Student: The target is integration host factor subunit beta from Bacteroidales, with this sequence: MTKAELVNEISVRTGISREDTLIVVEGFMSEVKRAMRKGDNIYLRGFGTFLVKTRKEKTGRNITQKSTIIIPEHKIAAFKATKDFIYENGDYMSVEGKK

The starting design is an 88-residue minibinder: SSEELIEMRLRNARIFMFFMAQGEMDDENAEIETKVLNADENAVTVRLRINDYAYIFKAAPDEEDPNAFLAVLLYEGPAEEAAAAANQ

Co-folded model of the target and the binder:
Amino acid sequence: MTKAELVNEISVRTGISREDTLIVVEGFMSEVKRAMRKGDNIYLRGFGTFLVKTRKEKTGRNITQKSTIIIPEHKIAAFKATKDFIYENGDYMSVEGKK
Amino acid sequence: SSEELIEMRLRNARIFMFFMAQGEMDDENAEIETKVLNADENAVTVRLRINDYAYIFKAAPDEEDPNAFLAVLLYEGPAEEAAAAANQ
């Protein structure tokens, strides 16, 4: 599914024009990316969380060159989906007893 | 099941891929390739290549919350350099 297809579907469902829908969709995506670049998390209840995680330093080995490679600590972009979003109909979740 | 878990991780990675690369994917003149590099019960790794540019996404359990569906952007840059990132 493309952005254009998504915008059309939202436009049809809400009755908002395609032009206005596109502006809001693009603005949302841009603002989330901008916040993540600043290290902020974006919590969207019922959808998921856009966040930045720290990847720890790693040591690797180049067997061909017999050398050690160090991958330094760095930040990476991440998305954590809610269970409702991942399980298509909500019926997929078992009831486990939450005490 | 392992197949259901893999599919759920693929969905998470594809959502994040769409979000991160939405502008580049809409270019009608771009050469676009999506490829699953690895898919097993531990992780799913997907490459999106747009011309000579690539993204690598990995969907795997969150170390801090093993029940969460986490997707991370391992790499964004020249496609020729993407292979090393796929093993992270």

What does the site look like?

Tutor: Every structure and binding outcome here comes from computation, not from experiment. The binder's first helix lies against a hydrophobic patch that includes target M29, V32, F50 and F79. Its fourth strand forms backbone hydrogen bonds with target A77, F79 and A81. Around these, acidic binder residues pair with target K3, K53 and K80. Each mutant is compared with the reference, the best design so far.

Student: In the binder's helix, F19 rests against target F28, M29, V32 and F50. What does F19→L do?

Tutor: It is predicted to impair binding, so F19 stays. The model cannot place this mutant reliably. Leucine may fill the patch less well in this version of the helix, though there are no contacts to confirm that.

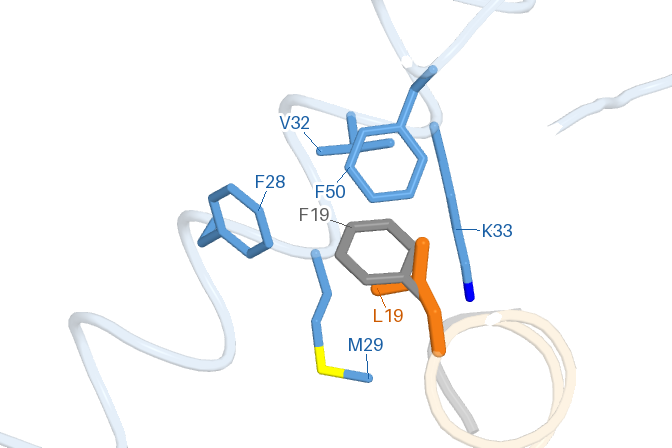
Binder F19→L beside target F28, M29, V32, K33 and F50, with the old side chain gray, the new one orange and target residues blue. Each close-up shows one of several predicted models, with close polar atoms joined by dashes; the text goes by what most predictions agree on, which may be fewer bonds.

Student: What about F16→Y, D62→E and L73→M together? F16 contacts target M36, F50 and A77 through F79, loop residue D62 pairs with target K53 and K80, and L73 bonds to target A77 through the backbone.

Tutor: This mutant ranks far lower and is dropped. It has no dependable bound structure. Burying a tyrosine hydroxyl among nonpolar groups could be costly, but the three edits cannot be separated.

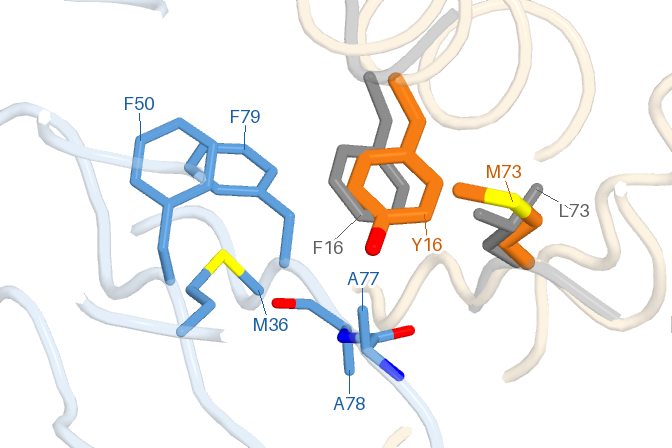
Binder F16→Y and L73→M with target M36, F50, A77, A78 and F79.

Student: And M20→Q with F69→I? M20 has a backbone hydrogen bond to target K33, while F69, in the strand, pairs with target A81 and touches I86.

Tutor: By the model, the mutant is less likely to bind, and neither edit is kept. Its placement is uncertain, so lost hydrophobic surface is only a guess at the cause.

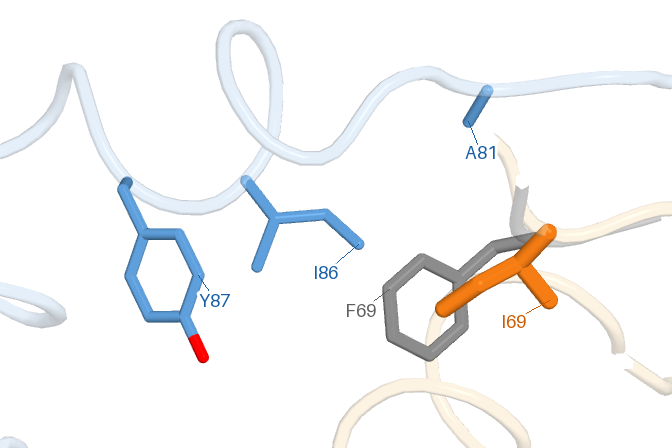
Binder F69→I near target A81, I86 and Y87.

Student: Helix residue N12 leans on target F79. How does N12→V fare?

Tutor: It is predicted to boost binding and enters the reference. V12 touches both target F79 and A81, although binder F16 loses contact with target M36. A small nonpolar side chain probably suits the aromatic neighbor better than an amide, which gives up hydrogen bonds to water when buried.

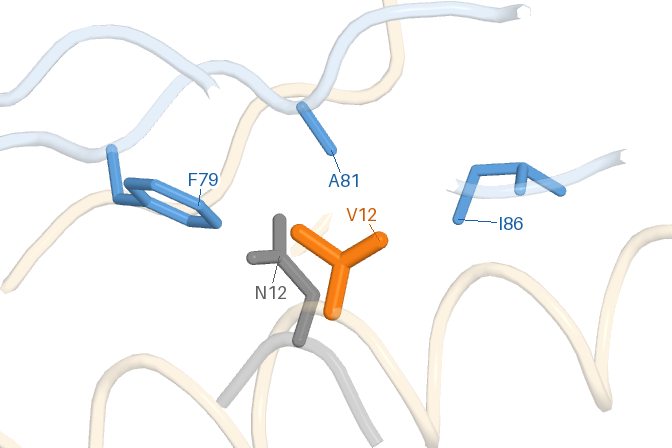
Binder N12→V beside target F79, A81 and I86.

Student: Suppose F16→Y comes with F18→Y and A68→G. F16 sits against target F50 and A77 through F79, F18 against target T2, K3 and L6, and loop residue A68 against target K80.

Tutor: That is predicted to be very damaging, and the reference stands. No reliable complex emerges. Both mutants carrying Y16 fare badly, which casts suspicion on its hydroxyl without isolating it. Glycine might also loosen the loop.

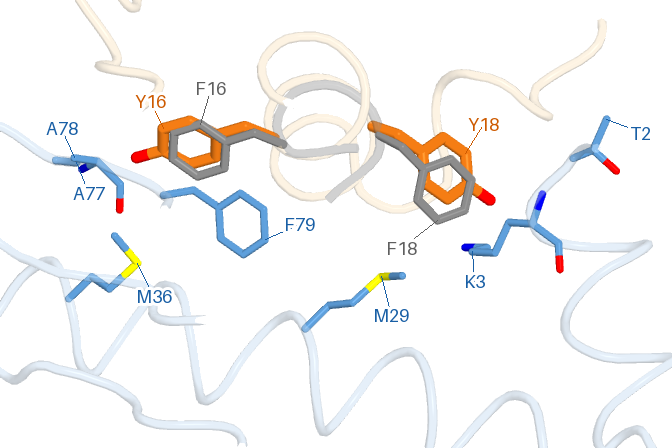
Binder F16→Y and F18→Y among target T2, K3, M29, M36 and F79.

Student: What if A68, next to target K80, changes alone, as A68→L?

Tutor: The mutant ranks lower, so alanine remains. L68 contacts target T82 instead. Binder E64 gains a salt bridge to target K80, but binder V12 loses target F79. The bulkier side chain may shift the binder at the expense of a central contact.

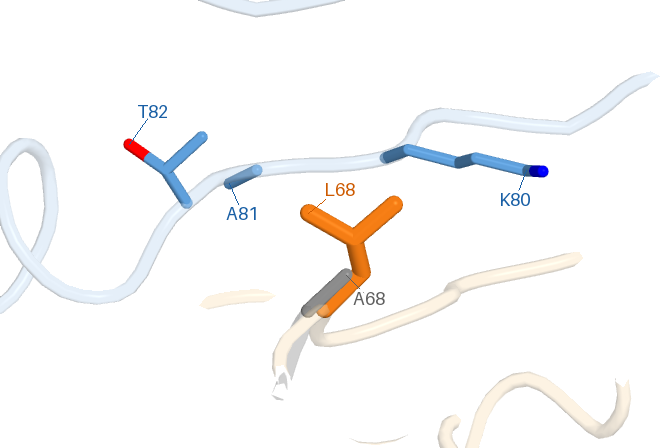
Binder A68→L near target K80, A81 and T82.

Student: How about Q22→G with D40→S? Q22, in the helix, lies against target K3 and M29. D40, in the first strand, has no lasting contact with the target.

Tutor: The pair is predicted to be advantageous, and both edits carry forward. G22 only grazes target K3, and S40 makes no stable contact. Removing the glutamine might ease crowding, but the contacts do not explain the gain or show which edit supplies it.

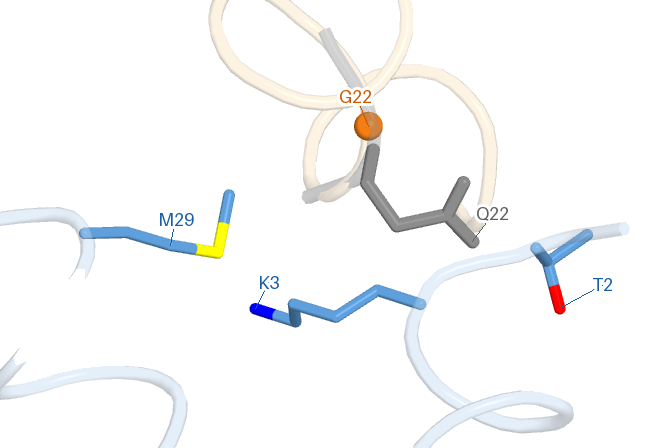
Binder Q22→G with target T2, K3 and M29.

Student: Loop residue N67 has no regular partner on the target. What happens with N67→W?

Tutor: It is predicted to be tolerated, ranking about level, and is not adopted. W67 merely brushes target K83, so the large ring probably buries too little surface to matter.

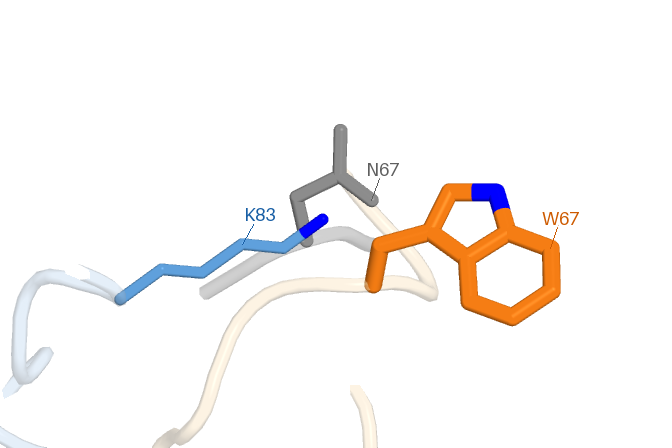
Binder N67→W near target K83.

Student: In the strand, A71 pairs its backbone with target F79. What about A71→K?

Tutor: This is predicted to diminish binding sharply, and A71 stays. The model finds no convincing placement. Even where the hydrogen bond belongs to the backbone, the side chain needs room. A long, charged lysine probably fits poorly here, especially against a target rich in lysines.

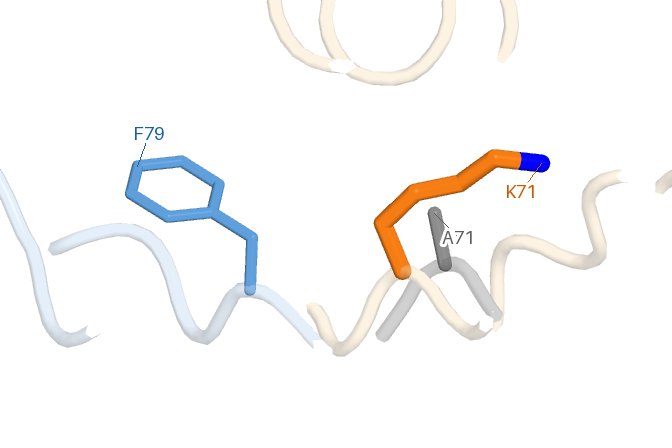
Binder A71→K beside target F79.

Student: Back at N67, which lacks a steady contact, what does N67→L do?

Tutor: The ranking is essentially unchanged, and the reference keeps asparagine. Leucine finds no partner either. Together with the tryptophan result, this suggests that position 67 lies outside the working interface.

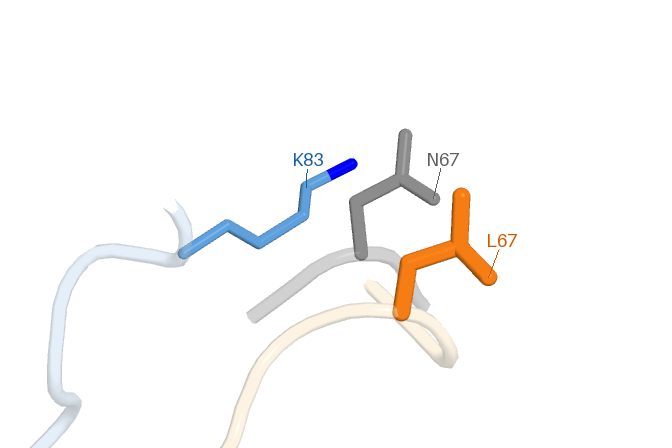
Binder N67→L with target K83.

Student: Take F16→M with E64→Y. F16 touches target F50 and A77 through F79, and loop residue E64 forms a salt bridge with target K53.

Tutor: By the model, this mutant is far less likely to bind, and it is set aside. M16 loses target F50, and Y64 holds no contact. Binder R11 now reaches target Y92 and M93, and binder D65 pairs with target K80, but these apparently do not compensate. Poorer core packing, the missing charge or both could be responsible.

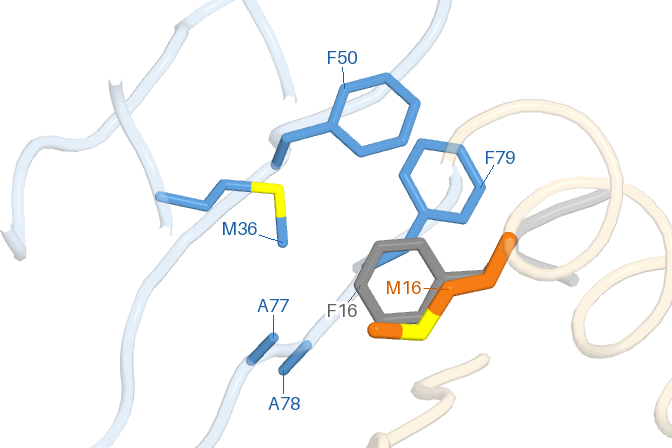
Binder F16→M among target M36, F50, A77, A78 and F79.

Student: What about F18→L, F19→L and A68→S? F18 touches target T2, K3 and L6, F19 touches target F28, M29, V32 and F50, and A68 touches target K80.

Tutor: Together they are predicted to improve binding, and all three join the reference. L18 gives up target L6, L19 gives up target F28, and S68 just skims target K80. Binder E64 loses its salt bridge, but D26 and D65 gain bridges to target K3 and K83 respectively, and binder Q88 gains a backbone hydrogen bond to target R55. Smaller side chains may let the binder settle differently. F19→L alone ranks lower, so its effect seems to depend on the surrounding sequence.

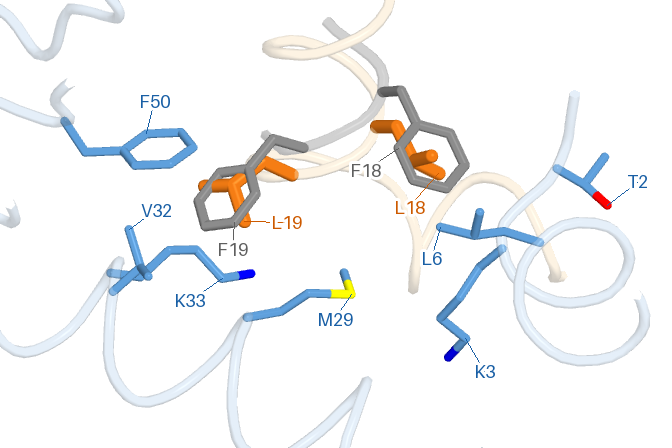
Binder F18→L and F19→L with target T2, K3, L6, M29, V32 and F50.

Student: In the loop, D65 now pairs with target K80 and K83, and S68 lightly touches that same K80. How do D65→T and S68→R fare?

Tutor: They rank far lower and are discarded. There is no trustworthy structure to inspect, but charge offers a plausible reason: the edits remove an acid and add a base beside two target lysines.

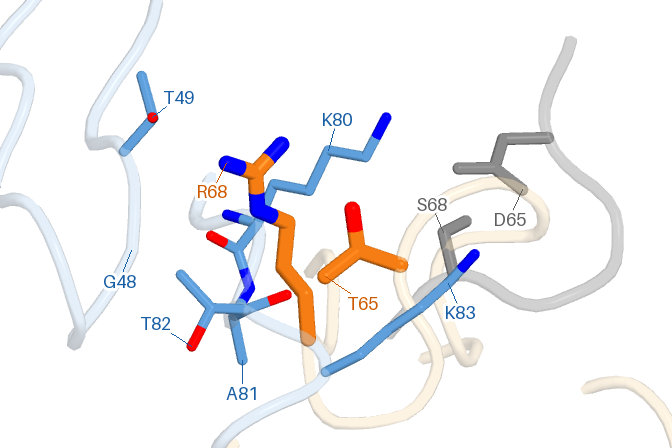
Binder D65→T and S68→R, laid onto the earlier design's pose, near target K80, A81, T82 and K83.

Student: Consider V12→E, L19→F and D26→E, all in the helix. V12 contacts target F79 and A81, L19 contacts target M29, V32 and F50, and D26 pairs with target K3.

Tutor: They are predicted to impair binding severely, so none is kept. F19 adds target F28 and K33, but E12 leaves its partners for target I86, and E26 trades the salt bridge for a hydrogen bond to the backbone of target K3. Bridges to target K53 and K83 also disappear, and binder R9 comes close to the like-charged K83. A carboxylate at a hydrophobic position is a likely culprit, though it is not isolated.

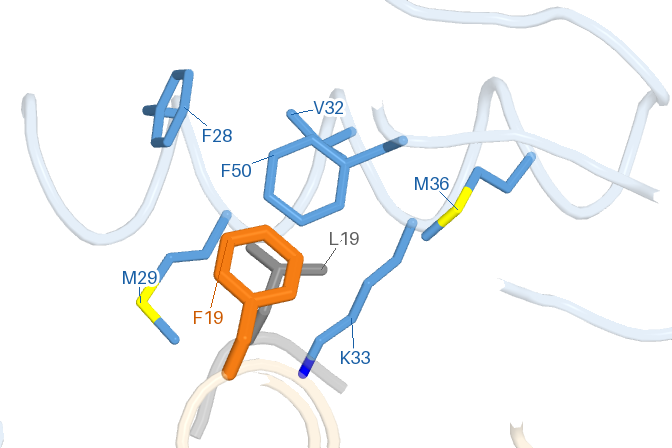
Binder L19→F among target F28, M29, V32, K33, M36 and F50.

Student: L5, early in the helix, makes no consistent contact with the target. What does L5→I change?

Tutor: It is predicted to be neutral, and L5 stays. I5 has no partner either. The bridge from binder D65 to target K83 drops out, which suggests that this particular pairing contributes little.

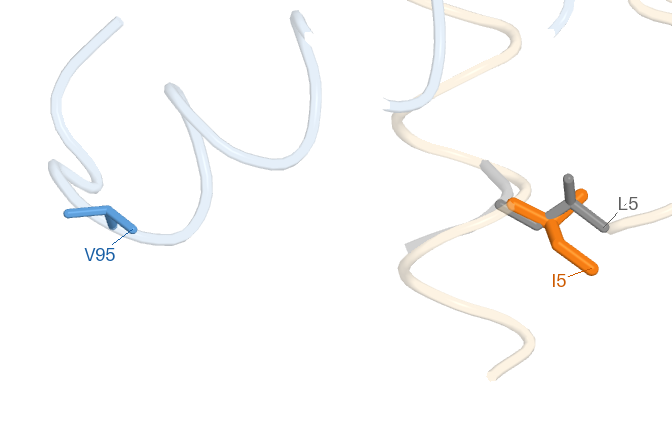
Binder L5→I with target V95.

Student: And E7→D, F69→R and L70→F? Helix residue E7 touches target M93. In the strand, F69 pairs with target A81 and touches I86, while L70 lies against target K53 and K80.

Tutor: The combination is predicted to diminish binding, leaving the reference as it is. D7 loses its contact. R69 keeps the backbone pairing but turns from target I86 to K83, and F70 adds target A78 and F79. Meanwhile binder V12 loses target A81, and binder D62 and D65 each lose a salt bridge. The new contacts may come at the cost of more useful ones.

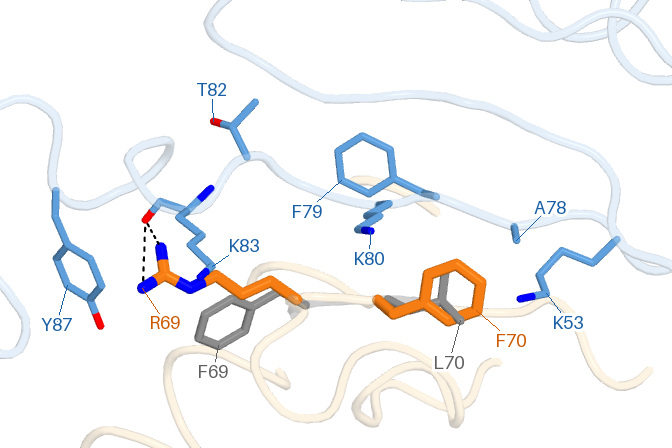
Binder F69→R and L70→F near target K53, A78, F79, K80 and K83.

Student: What about L18→F, L19→F and S68→E? L18 touches target T2 and K3, L19 touches target M29, V32 and F50, and S68 grazes target K80.

Tutor: This mutant ranks far lower and is not retained. The rings regain target L6 and F28, while E68 scarcely reaches target K80 and A81 and forms no salt bridge. Binder D65 loses target K83. These small changes do not explain so large a drop, though they show that an acid placed near a lysine need not pair with it.

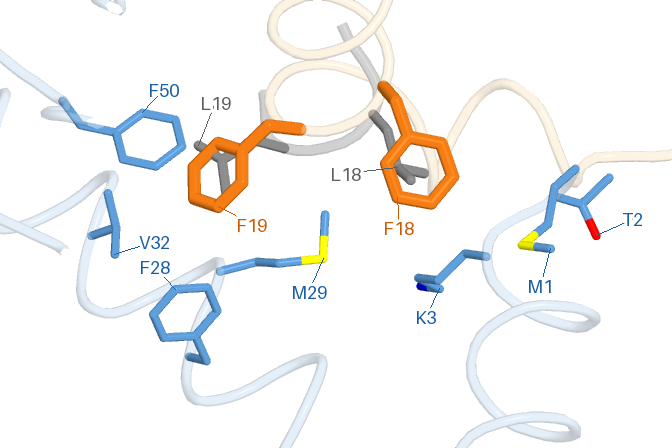
Binder L18→F and L19→F with target T2, K3, F28, M29, V32 and F50.

Student: How do F16→L, G23→N and F69→Y fare? F16 contacts target F50 and A77 through F79, helix residue G23 hardly reaches target K3 and M29, and F69 pairs with target A81 and touches I86.

Tutor: By the model, this mutant is more likely to bind, and it becomes the reference. L16 keeps target F50, A78 and F79, N23 forms a hydrogen bond to target K3, and Y69 retains only the backbone pairing. Binder I15 gains target F47 and F50, and binder L19 gains target K33, while binder V12, D65 and Q88 each lose an interaction. Leucine may let the helix nestle closer while asparagine secures its edge, but no single edit can take the credit.

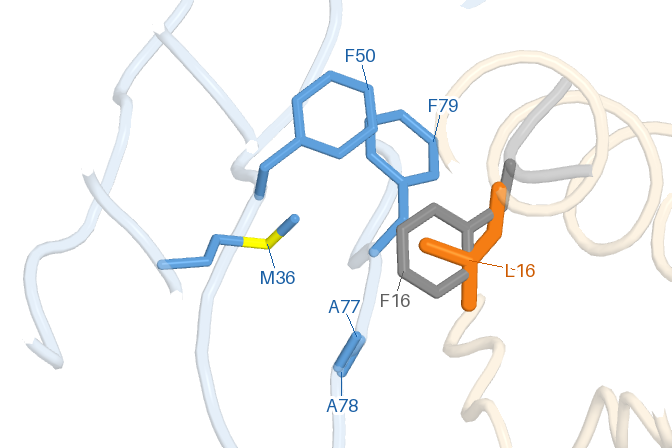
Binder F16→L beside target M36, F50, A77, A78 and F79.

Student: Which design is best overall?

Tutor: That one. It ranks far higher than the start and has a confidently predicted interface. It carries N12→V, F16→L, F18→L, F19→L, Q22→G, G23→N, D40→S, A68→S and F69→Y.

Its sequence is: SSEELIEMRLRVARILMLLMAGNEMDDENAEIETKVLNASENAVTVRLRINDYAYIFKAAPDEEDPNSYLAVLLYEGPAEEAAAAANQ

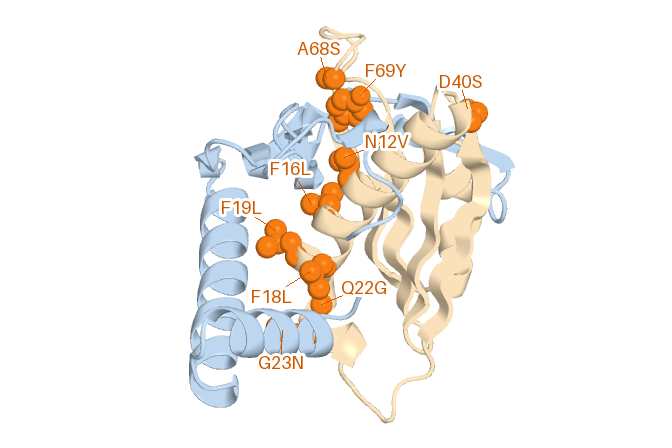
The final complex, with the target pale blue, the binder pale orange and side chains that differ from the start as orange spheres.

Student: So what does this target want from a binder?

Tutor: The predictions favor a helix with moderately sized aliphatic side chains at binder positions 12, 15, 16 and 19, facing target M29, V32, F47, F50 and F79. Only V12 shows its benefit in isolation, whereas the leucines at 16, 18 and 19 succeed within combinations. The predictions also favor backbone pairing from binder 69, 71 and 73 to target A81, F79 and A77, with small side chains at binder 68 and 71. At the rim, binder N23 and D26 meet target K3, and the acids D62 and D65 complement target K53 and K80.

The clearest things to avoid are lysine at binder 71 and leucine at 68. Combined edits also argue, less directly, against glutamate at 12, tyrosine at 16, restoring the rings at 18 and 19, and making the acidic loop more positive.